Nanobody mutations against a transglycosylase SLT domain-containing protein

The target was a transglycosylase SLT domain-containing protein, shown here as a sequence that may be one domain of it. The site was a surface made of helices and neighbouring loops, and the binder was a 125-residue nanobody (VHH). All structures and binding effects described here were model predictions, and none was measured experimentally.

Target sequence: MVLGVGLALGLGMAGTIARAATDDTLRCDQAAVRAAHTLGVPDPVMRAITRVETGRSRDGGLQPWPWTVNLGGDGFWFDSAAEARAFAAGQVARGRRNMDIGCFQVNVRWHGEAFRSTDEMFDPETNALYAAGFLKRLHDEHGDWDSAVAAYHSRTPEYAQRYIARYRSVRAALESLPPLAQPRAANGFPLLLGGGARSPGSLTPLAGAGRPLIDFSGG

Starting nanobody: QVQLVESGGGSVQAGGSLRLSCVASGDTFSINVMGWFRQAPGKEREGVAALNILFGITYYADSVKGRFTVSLDNAKNTVYLQMNSLKPEDTALYYCAAEFNVWIPWNEPGEYRYWGQGTQVTVSA

Structure prediction before any mutation:
Amino acid sequence: MVLGVGLALGLGMAGTIARAATDDTLRCDQAAVRAAHTLGVPDPVMRAITRVETGRSRDGGLQPWPWTVNLGGDGFWFDSAAEARAFAAGQVARGRRNMDIGCFQVNVRWHGEAFRSTDEMFDPETNALYAAGFLKRLHDEHGDWDSAVAAYHSRTPEYAQRYIARYRSVRAALESLPPLAQPRAANGFPLLLGGGARSPGSLTPLAGAGRPLIDFSGG
Amino acid sequence: QVQLVESGGGSVQAGGSLRLSCVASGDTFSINVMGWFRQAPGKEREGVAALNILFGITYYADSVKGRFTVSLDNAKNTVYLQMNSLKPEDTALYYCAAEFNVWIPWNEPGEYRYWGQGTQVTVSA
Repeated sequence: MVLGVGLALGLGMAGTIARAATDDTLRCDQAAVRAAHTLGVPDPVMRAITRVETGRSRDGGLQPWPWTVNLGGDGFWFDSAAEARAFAAGQVARGRRNMDIGCFQVNVRWHGEAFRSTDEMFDPETNALYAAGFLKRLHDEHGDWDSAVAAYHSRTPEYAQRYIARYRSVRAALESLPPLAQPRAANGFPLLLGGGARSPGSLTPLAGAGRPLIDFSGG
Repeated sequence: QVQLVESGGGSVQAGGSLRLSCVASGDTFSINVMGWFRQAPGKEREGVAALNILFGITYYADSVKGRFTVSLDNAKNTVYLQMNSLKPEDTALYYCAAEFNVWIPWNEPGEYRYWGQGTQVTVSA
């Protein structure tokens, strides 16, 4: 059934989408924008990266996908979070840790201990926030976003050059499209409330996989 | 494995300052949270300050807020605790702690995997 509101603009649909929370094609972009605003990363940087990492061509252009796993170079796009998580858990049980997870393809071997579980790595908000933090550290080290983006994929100069070329192409294509309706940064990032007993991550996670990532000391 | 070594403790009169250092070695790339804890005789270990390195967020116990400052020298893998306006009740053994999990509560000792040996701070009236 078509909601009469959705025709006017993504604005109305954005509110409707929050209720539905089942349109997985939007999750990576929404998470990217929120993480970017939270950590001071330019929106286009985050949106381009998630497309380079997980994007598939679809009607209307390159679109990212949250239920994406790369296992030793082989990419898998699962229909659901449950399927992706089960696959990743099975590979970890077999000792396979060179595996990239979710919207920003965060690697289990190198970054997995930053999370409570591989299931948590699939959460789009958690995945994007971690990637933005890591990218921000790379930016502090390298001094510019292009260098940081290149290093995000590989510190090997040859591979980094291939990645940055793809990134620039994707970013240019994004800039030629009409602006997307952006989700507002709301209660999803209580990490920035400052000096209290806060942990990073979403305090009031979005429905579903969004159990609190933060255990408030005192709160 | 991570090794942490604190230094900079000592004796000082009330109102004085000290700067503690915690040097990390080993798998320092994986460290995402660094915490400072203290334990006075007969008391439980309590969180003093922490730095979430990934997000650049600092945390402070209410009792030290405005007097203590935590900072990072990433090039030296060193976290500092600058302690100003010290009071006798700040007397304690101070510990540095580190953790890989980004999402821990900052002031819970049980959430930290790696610990230093501690450095004594004594503040006389």

Numbering runs sequentially along each chain and follows no antibody scheme. Each variant was made from and compared with the parent, the best design up to that point, which at first was the starting nanobody.

From what the model said, L54S with F100Y and P105N likely diminished binding greatly. In the parent, CDR2 Leu54 lay against the target's Tyr130, Gly133 and Phe134, CDR3 Phe100 rested on target Glu113, and CDR3 Pro105 made no lasting contact. The variant could not be placed reliably. A small polar serine would cover that aromatic patch poorly, although any of the mutations could have been responsible. The parent was kept.

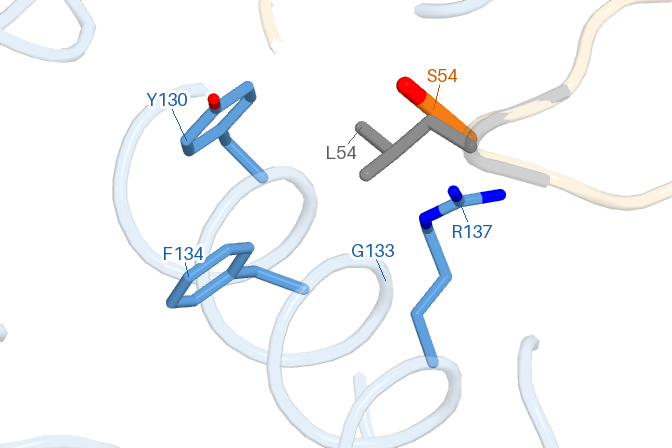
L54S beside target Tyr130, Gly133, Phe134 and Arg137, with the old side chain gray, the new one orange and target residues blue. Dashes in these pictures mark polar contacts in a single prediction; the text goes by what most predictions agree on, which may be fewer bonds.

Predicted binding strength for the I57T, W103F variant seemed about level with the parent's. In CDR2, threonine gave up Ile57's contacts with target Leu191 and Leu192. In CDR3, Trp103 had hydrogen-bonded to the backbone of target Ala114 and touched a patch including Thr126, Leu129 and Leu191. Phenylalanine, which lacks the ring NH, lost that bond but kept a backbone bond to target Arg116 and met Phe115, Thr126, Leu191, Ala197 and Arg198 in a shifted pose. Gains and losses may have cancelled, and neither mutation was carried forward.

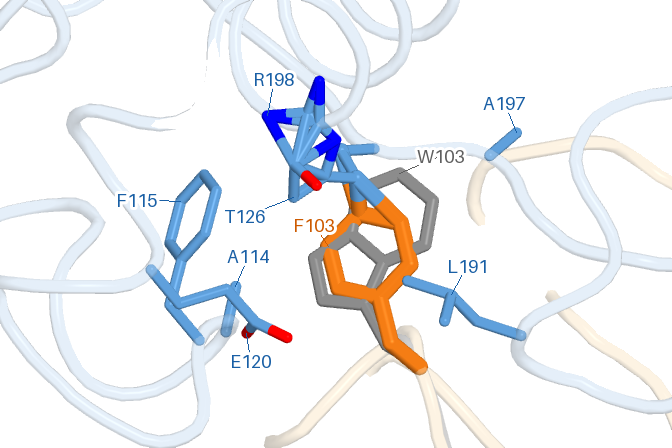
W103F among target Ala114, Phe115, Glu120, Thr126, Leu191, Ala197 and Arg198.

For N101S, V102L and R113A, all in CDR3, the predicted call was sharply reduced binding. Binder Asn101 and Val102 had formed backbone hydrogen bonds with target Glu113 and Ala114 respectively, and Val102 also touched target Tyr130. Binder Arg113 had made a salt bridge to target Glu113, which alanine cannot do. No dependable pose emerged to separate these effects, and the parent stayed.

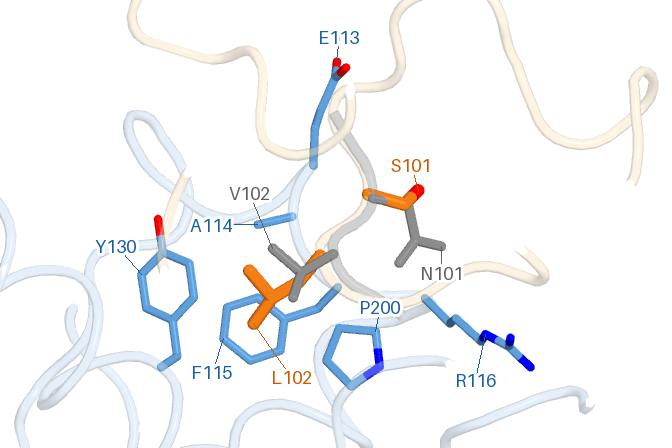
V102L and N101S near target Glu113, Ala114, Phe115, Arg116 and Tyr130.

I57T, V102P and W103F together probably improved binding, according to the model. Proline has no backbone NH, and Val102's hydrogen bond was lost, but the ring sat against target Ala114 and Tyr130. Binder Phe103 settled on target Phe115, Thr126, Leu129 and Tyr130, while Thr57 held no stable contact. As the pose shifted, binder Glu111 gained a salt bridge to target Arg116 and binder Arg113 a hydrogen bond to the backbone of target Glu113. Since I57T with W103F had been roughly neutral, V102P made the difference in this background, perhaps by stiffening CDR3 in a suitable shape. This variant became the parent.

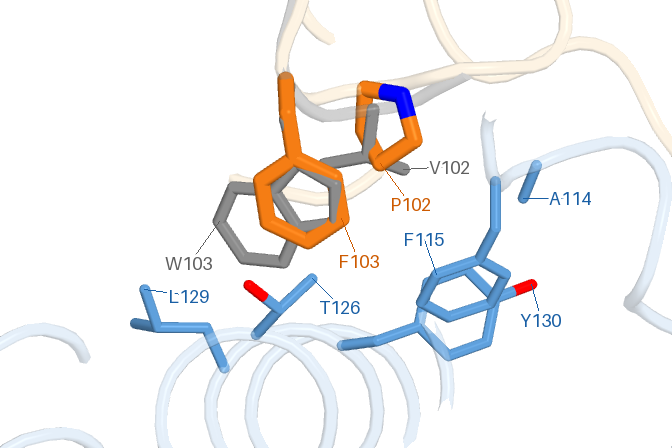
W103F and V102P with target Ala114, Phe115, Thr126, Leu129 and Tyr130.

In the model, the D27P, R113Y variant may well have bound far less tightly than the parent. CDR1 Asp27 had no regular target partner, whereas binder Arg113 held target Glu113 through both a salt bridge and a bond to its backbone. The model found no convincing placement. Tyrosine lacks the positive charge, and proline may also have distorted CDR1. Both were dropped.

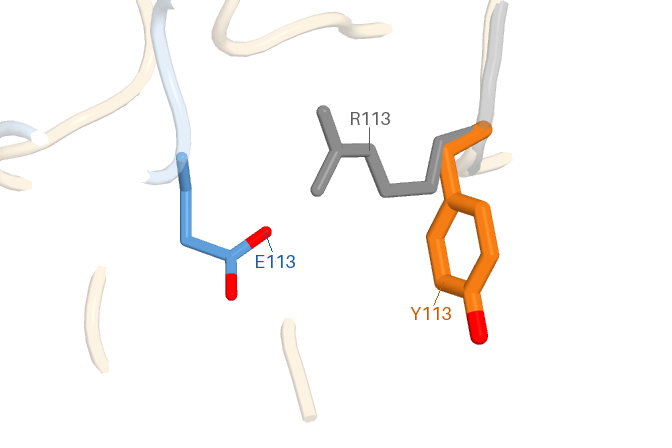
Binder mutation R113Y next to target Glu113.

Going by the model, L51M with P102I likely weakened binding a great deal. CDR2 Leu51 had only grazed target Phe216, while binder Pro102 sat on target Ala114 and Tyr130. The variant's pose was uncertain. Isoleucine is also hydrophobic but lacks proline's backbone constraint, which fitted the idea that loop shape mattered, though L51M could have contributed. The parent was unchanged.

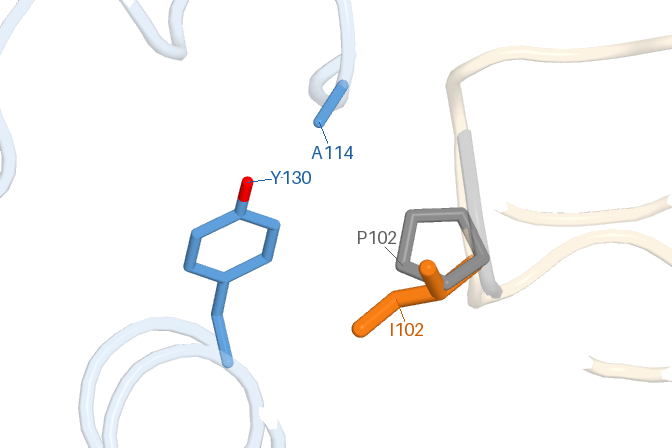
P102I beside target Ala114 and Tyr130.

Predicted binding for the G56Y, R113Q variant seemed much weaker than for the parent. CDR2 Gly56 had made no consistent contact, and the tyrosine reached target Lys136 and Arg137 and hydrogen-bonded to Asp140. Binder Gln113, however, lost hold of target Glu113. In the shifted pose, binder Asp27 came close to that like-charged glutamate, and binder Phe103 left target Leu129. The new contacts apparently did not make up for these changes, and the variant was set aside.

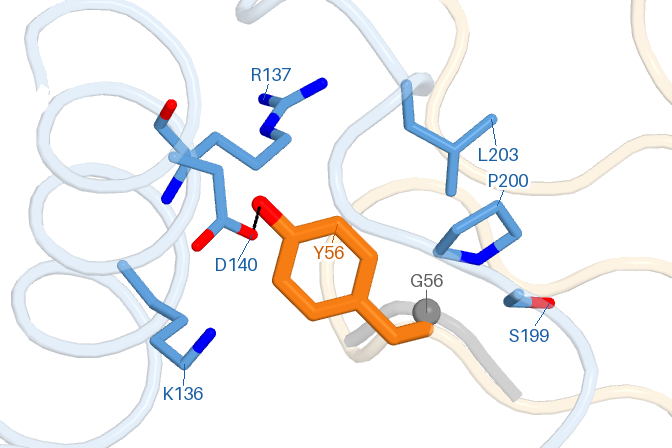
G56Y with target Lys136, Arg137, Asp140, Ser199, Pro200 and Leu203.

For F55V with F103V, the predicted call was a large drop in binding. CDR2 Phe55 had covered target Leu39, Leu129 and Gly133, and binder Phe103 the adjoining patch around Phe115 and Thr126. The nanobody adopted a different pose, with Val55 on target Ala114 and Phe115, and Val103 on Tyr130, Gly133 and Arg137. The valines were presumably too small to hold the original arrangement. The parent kept both phenylalanines.

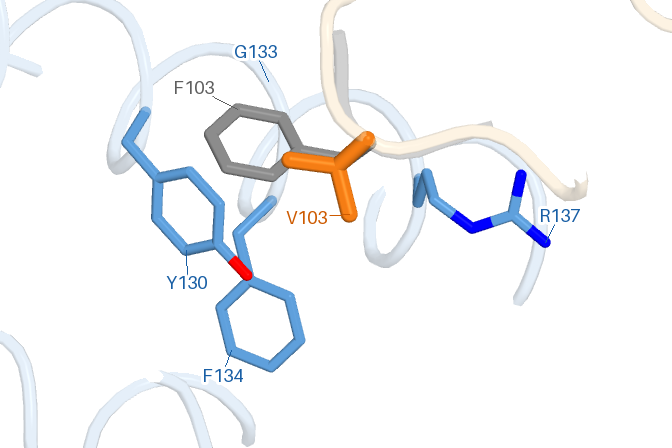
F103V near target Tyr130, Gly133, Phe134 and Arg137.

F29L, F100Y and R113G probably impaired binding severely, by the model's estimate. CDR1 Phe29 had rested against target His111 and Pro205, while binder Phe100 and Arg113 both engaged target Glu113. No trustworthy pose was obtained. The variant removed an aromatic ring and a charge and added a hydroxyl all at once, so the cause remained open. None was retained.

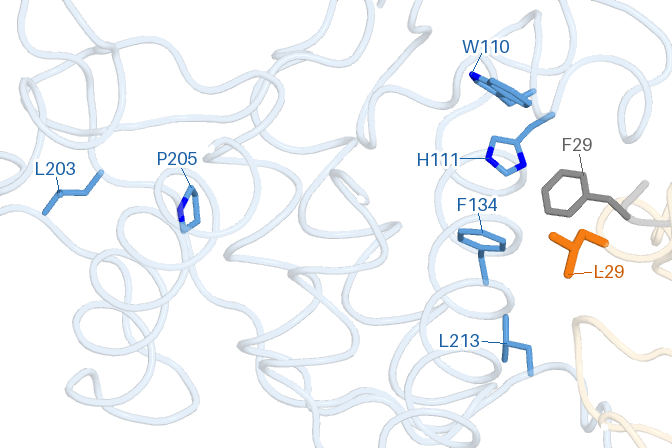
F29L among target Trp110, His111, Phe134, Leu203, Pro205 and Leu213.

Taken as a whole, the I53S, G56V, R113Y variant was expected to bind far less tightly than the parent. CDR2 Ile53 had brushed target Arg137, Leu213 and Ile214, and Gly56 had no fixed partner. The complex could not be modelled with confidence. Loss of the binder's salt bridge to target Glu113 was again a suspect, as was a branched valine where the loop may have needed glycine's flexibility. The parent stood.

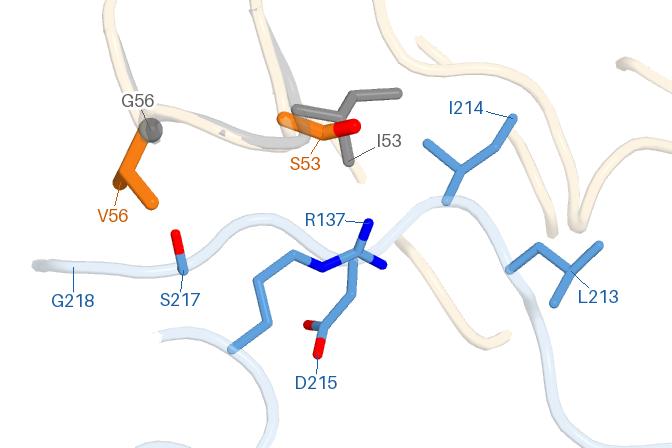
I53S and G56V near target Arg137, Leu213, Ile214, Asp215, Ser217 and Gly218.

From what the model said, F55L with G56Y and N101D likely diminished binding substantially. Leucine offered less surface than Phe55 had laid on target Leu39, Leu129 and Gly133, and tyrosine added bulk next door. Aspartate put a charge where binder Asn101 had touched target Ala114. With no reliable pose, these explanations stayed tentative, and the variant was discarded.

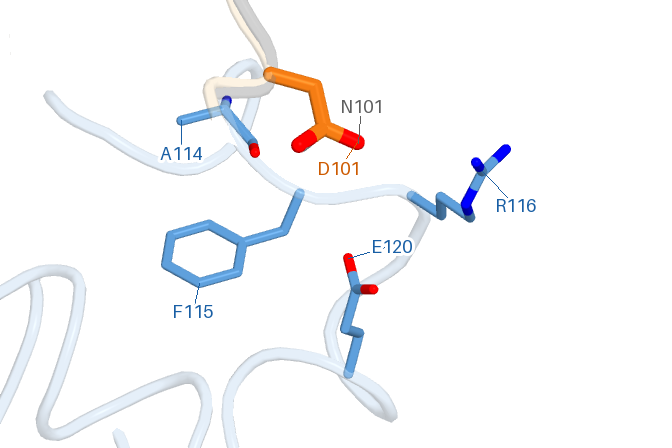
N101D beside target Ala114, Phe115, Arg116 and Glu120.

Computed binding for the F29S, S30N, F103H variant seemed far below the parent's. CDR1 Ser30 had only skimmed target Trp110, but binder Phe29 had lain on target His111 and Pro205, and Phe103 on the largely hydrophobic patch around Phe115 and Tyr130. The model did not settle on a pose. More polar replacements for both rings plausibly suited those surfaces badly. The parent remained.

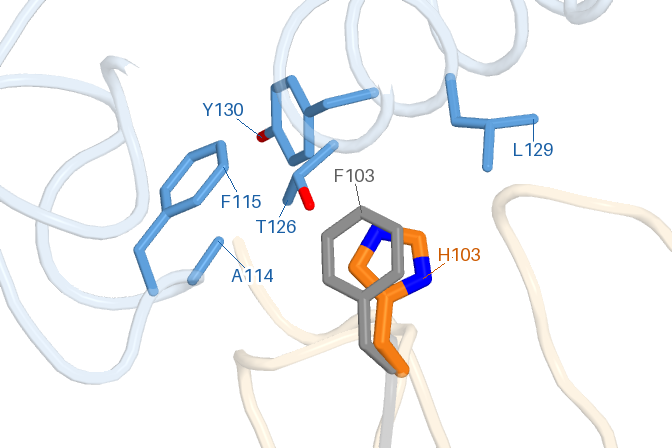
F103H with target Ala114, Phe115, Thr126, Leu129 and Tyr130.

For F29R, L54I and F103P, the predicted call was greatly reduced binding. Arginine put a charge in place of Phe29's ring, isoleucine reshaped the contact with target Tyr130, Gly133 and Phe134, and proline removed the ring that had reached target Phe115. The resulting placement was too uncertain to show which mattered, and none was adopted.

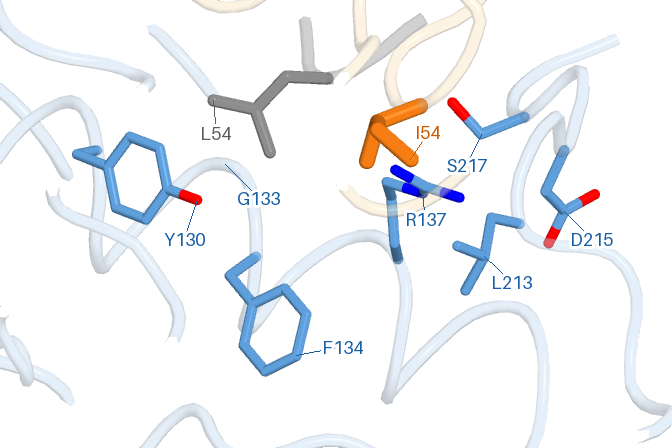
L54I near target Tyr130, Gly133, Phe134 and Arg137.

F29Y with F55W probably impaired binding heavily in the model. The pose shifted, and binder Tyr29 left target His111 and Pro205, making only glancing contact with Arg137 and Arg211. Binder Trp55 kept target Leu39 and reached Leu192 but lost Leu129 and Gly133, while binder Leu54 slipped off target Phe134. This suggested that fit mattered beyond aromatic character at one or both positions. The parent was retained.

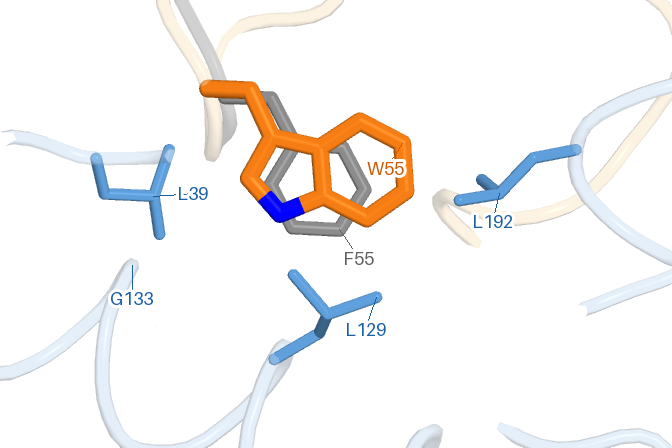
F55W with target Leu39, Leu129, Gly133 and Leu192.

Taken together, S30R and W106G may well have given tighter binding than the parent, as modelled. Where Ser30 had just brushed target Trp110, the longer arginine hydrogen-bonded to the backbone of target Arg109. Binder Phe29 gained contact with Trp110 as the pose shifted, although binder Glu111 lost its salt bridge to target Arg116. CDR3 position 106 had no persistent contact before or after, so contacts did not explain any effect of the glycine. Neither mutation was tested alone, and both passed into the new parent.

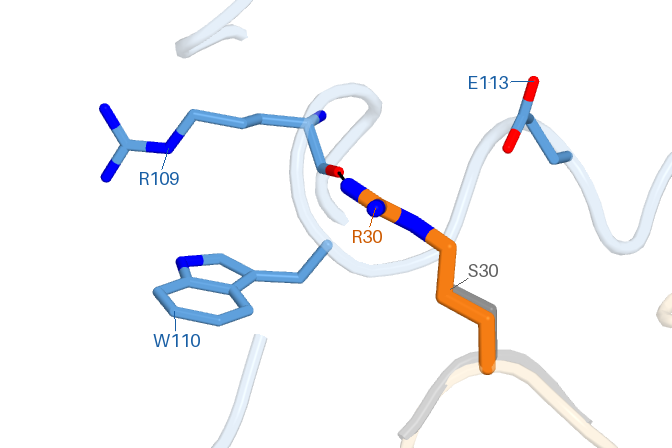
S30R beside target Arg109, Trp110 and Glu113.

According to the model, V33F with L54Y and P105V likely diminished binding greatly. CDR1 Val33 and CDR3 Pro105 had not held the target directly, whereas binder Leu54 fitted against target Tyr130, Gly133 and Phe134. No credible pose was found. Tyrosine may have crowded that patch, or the other mutations may have altered the loops. The parent was kept.

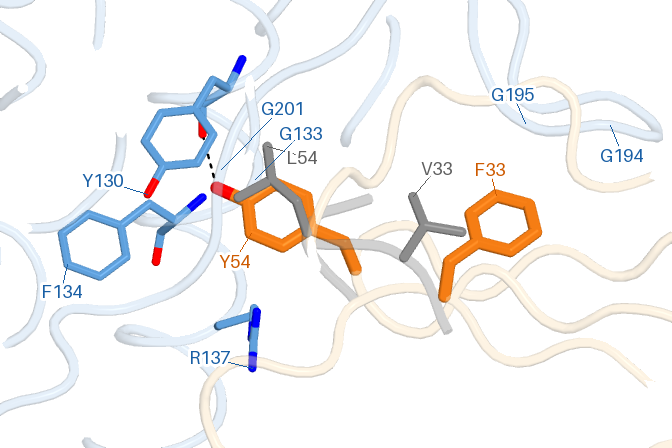
L54Y and V33F, with target residues including Tyr130, Gly133, Phe134 and Arg137.

The best design overall carried S30R, I57T, V102P, W103F and W106G. It was predicted to bind far better than the starting nanobody, with a confidently modelled interface.

Final nanobody: QVQLVESGGGSVQAGGSLRLSCVASGDTFRINVMGWFRQAPGKEREGVAALNILFGTTYYADSVKGRFTVSLDNAKNTVYLQMNSLKPEDTALYYCAAEFNPFIPGNEPGEYRYWGQGTQVTVSA

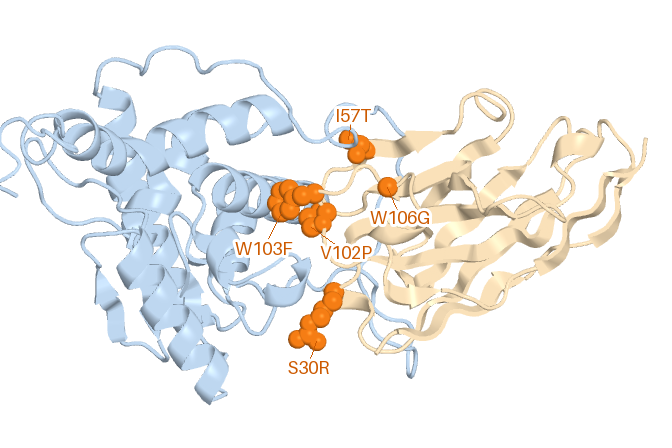
The final complex, with the target pale blue, the binder pale orange and side chains that differ from the start as orange spheres.

The predictions favored hydrophobic side chains of well-matched size on the target's helical face. Binder Leu54 covered target Tyr130, Gly133 and Phe134, and binder Phe55 covered Leu39, Leu129 and Gly133. In CDR3, a rigid Pro102 sat on target Ala114 and Tyr130, with Phe103 on Phe115, Thr126 and Tyr130. Along the edge, they favored binder Phe29 against target Trp110 and long hydrogen-bond donors, Arg30 and Arg113, reaching the backbones of target Arg109 and Glu113. The final model also placed target residues Arg211 to Asp215 against binder Thr28, Phe29, Ile31 and Ile53 and framework Leu72, Asn74 and Asn77, mostly contacts that no variant probed directly.

The predictions disfavored variants that replaced binder Phe29, Leu54, Phe55 or Arg113, added bulk at Gly56, or gave position 103 a small or polar side chain. Those mutations always came with others, so they were warnings about combinations and did not establish the cost of any one change.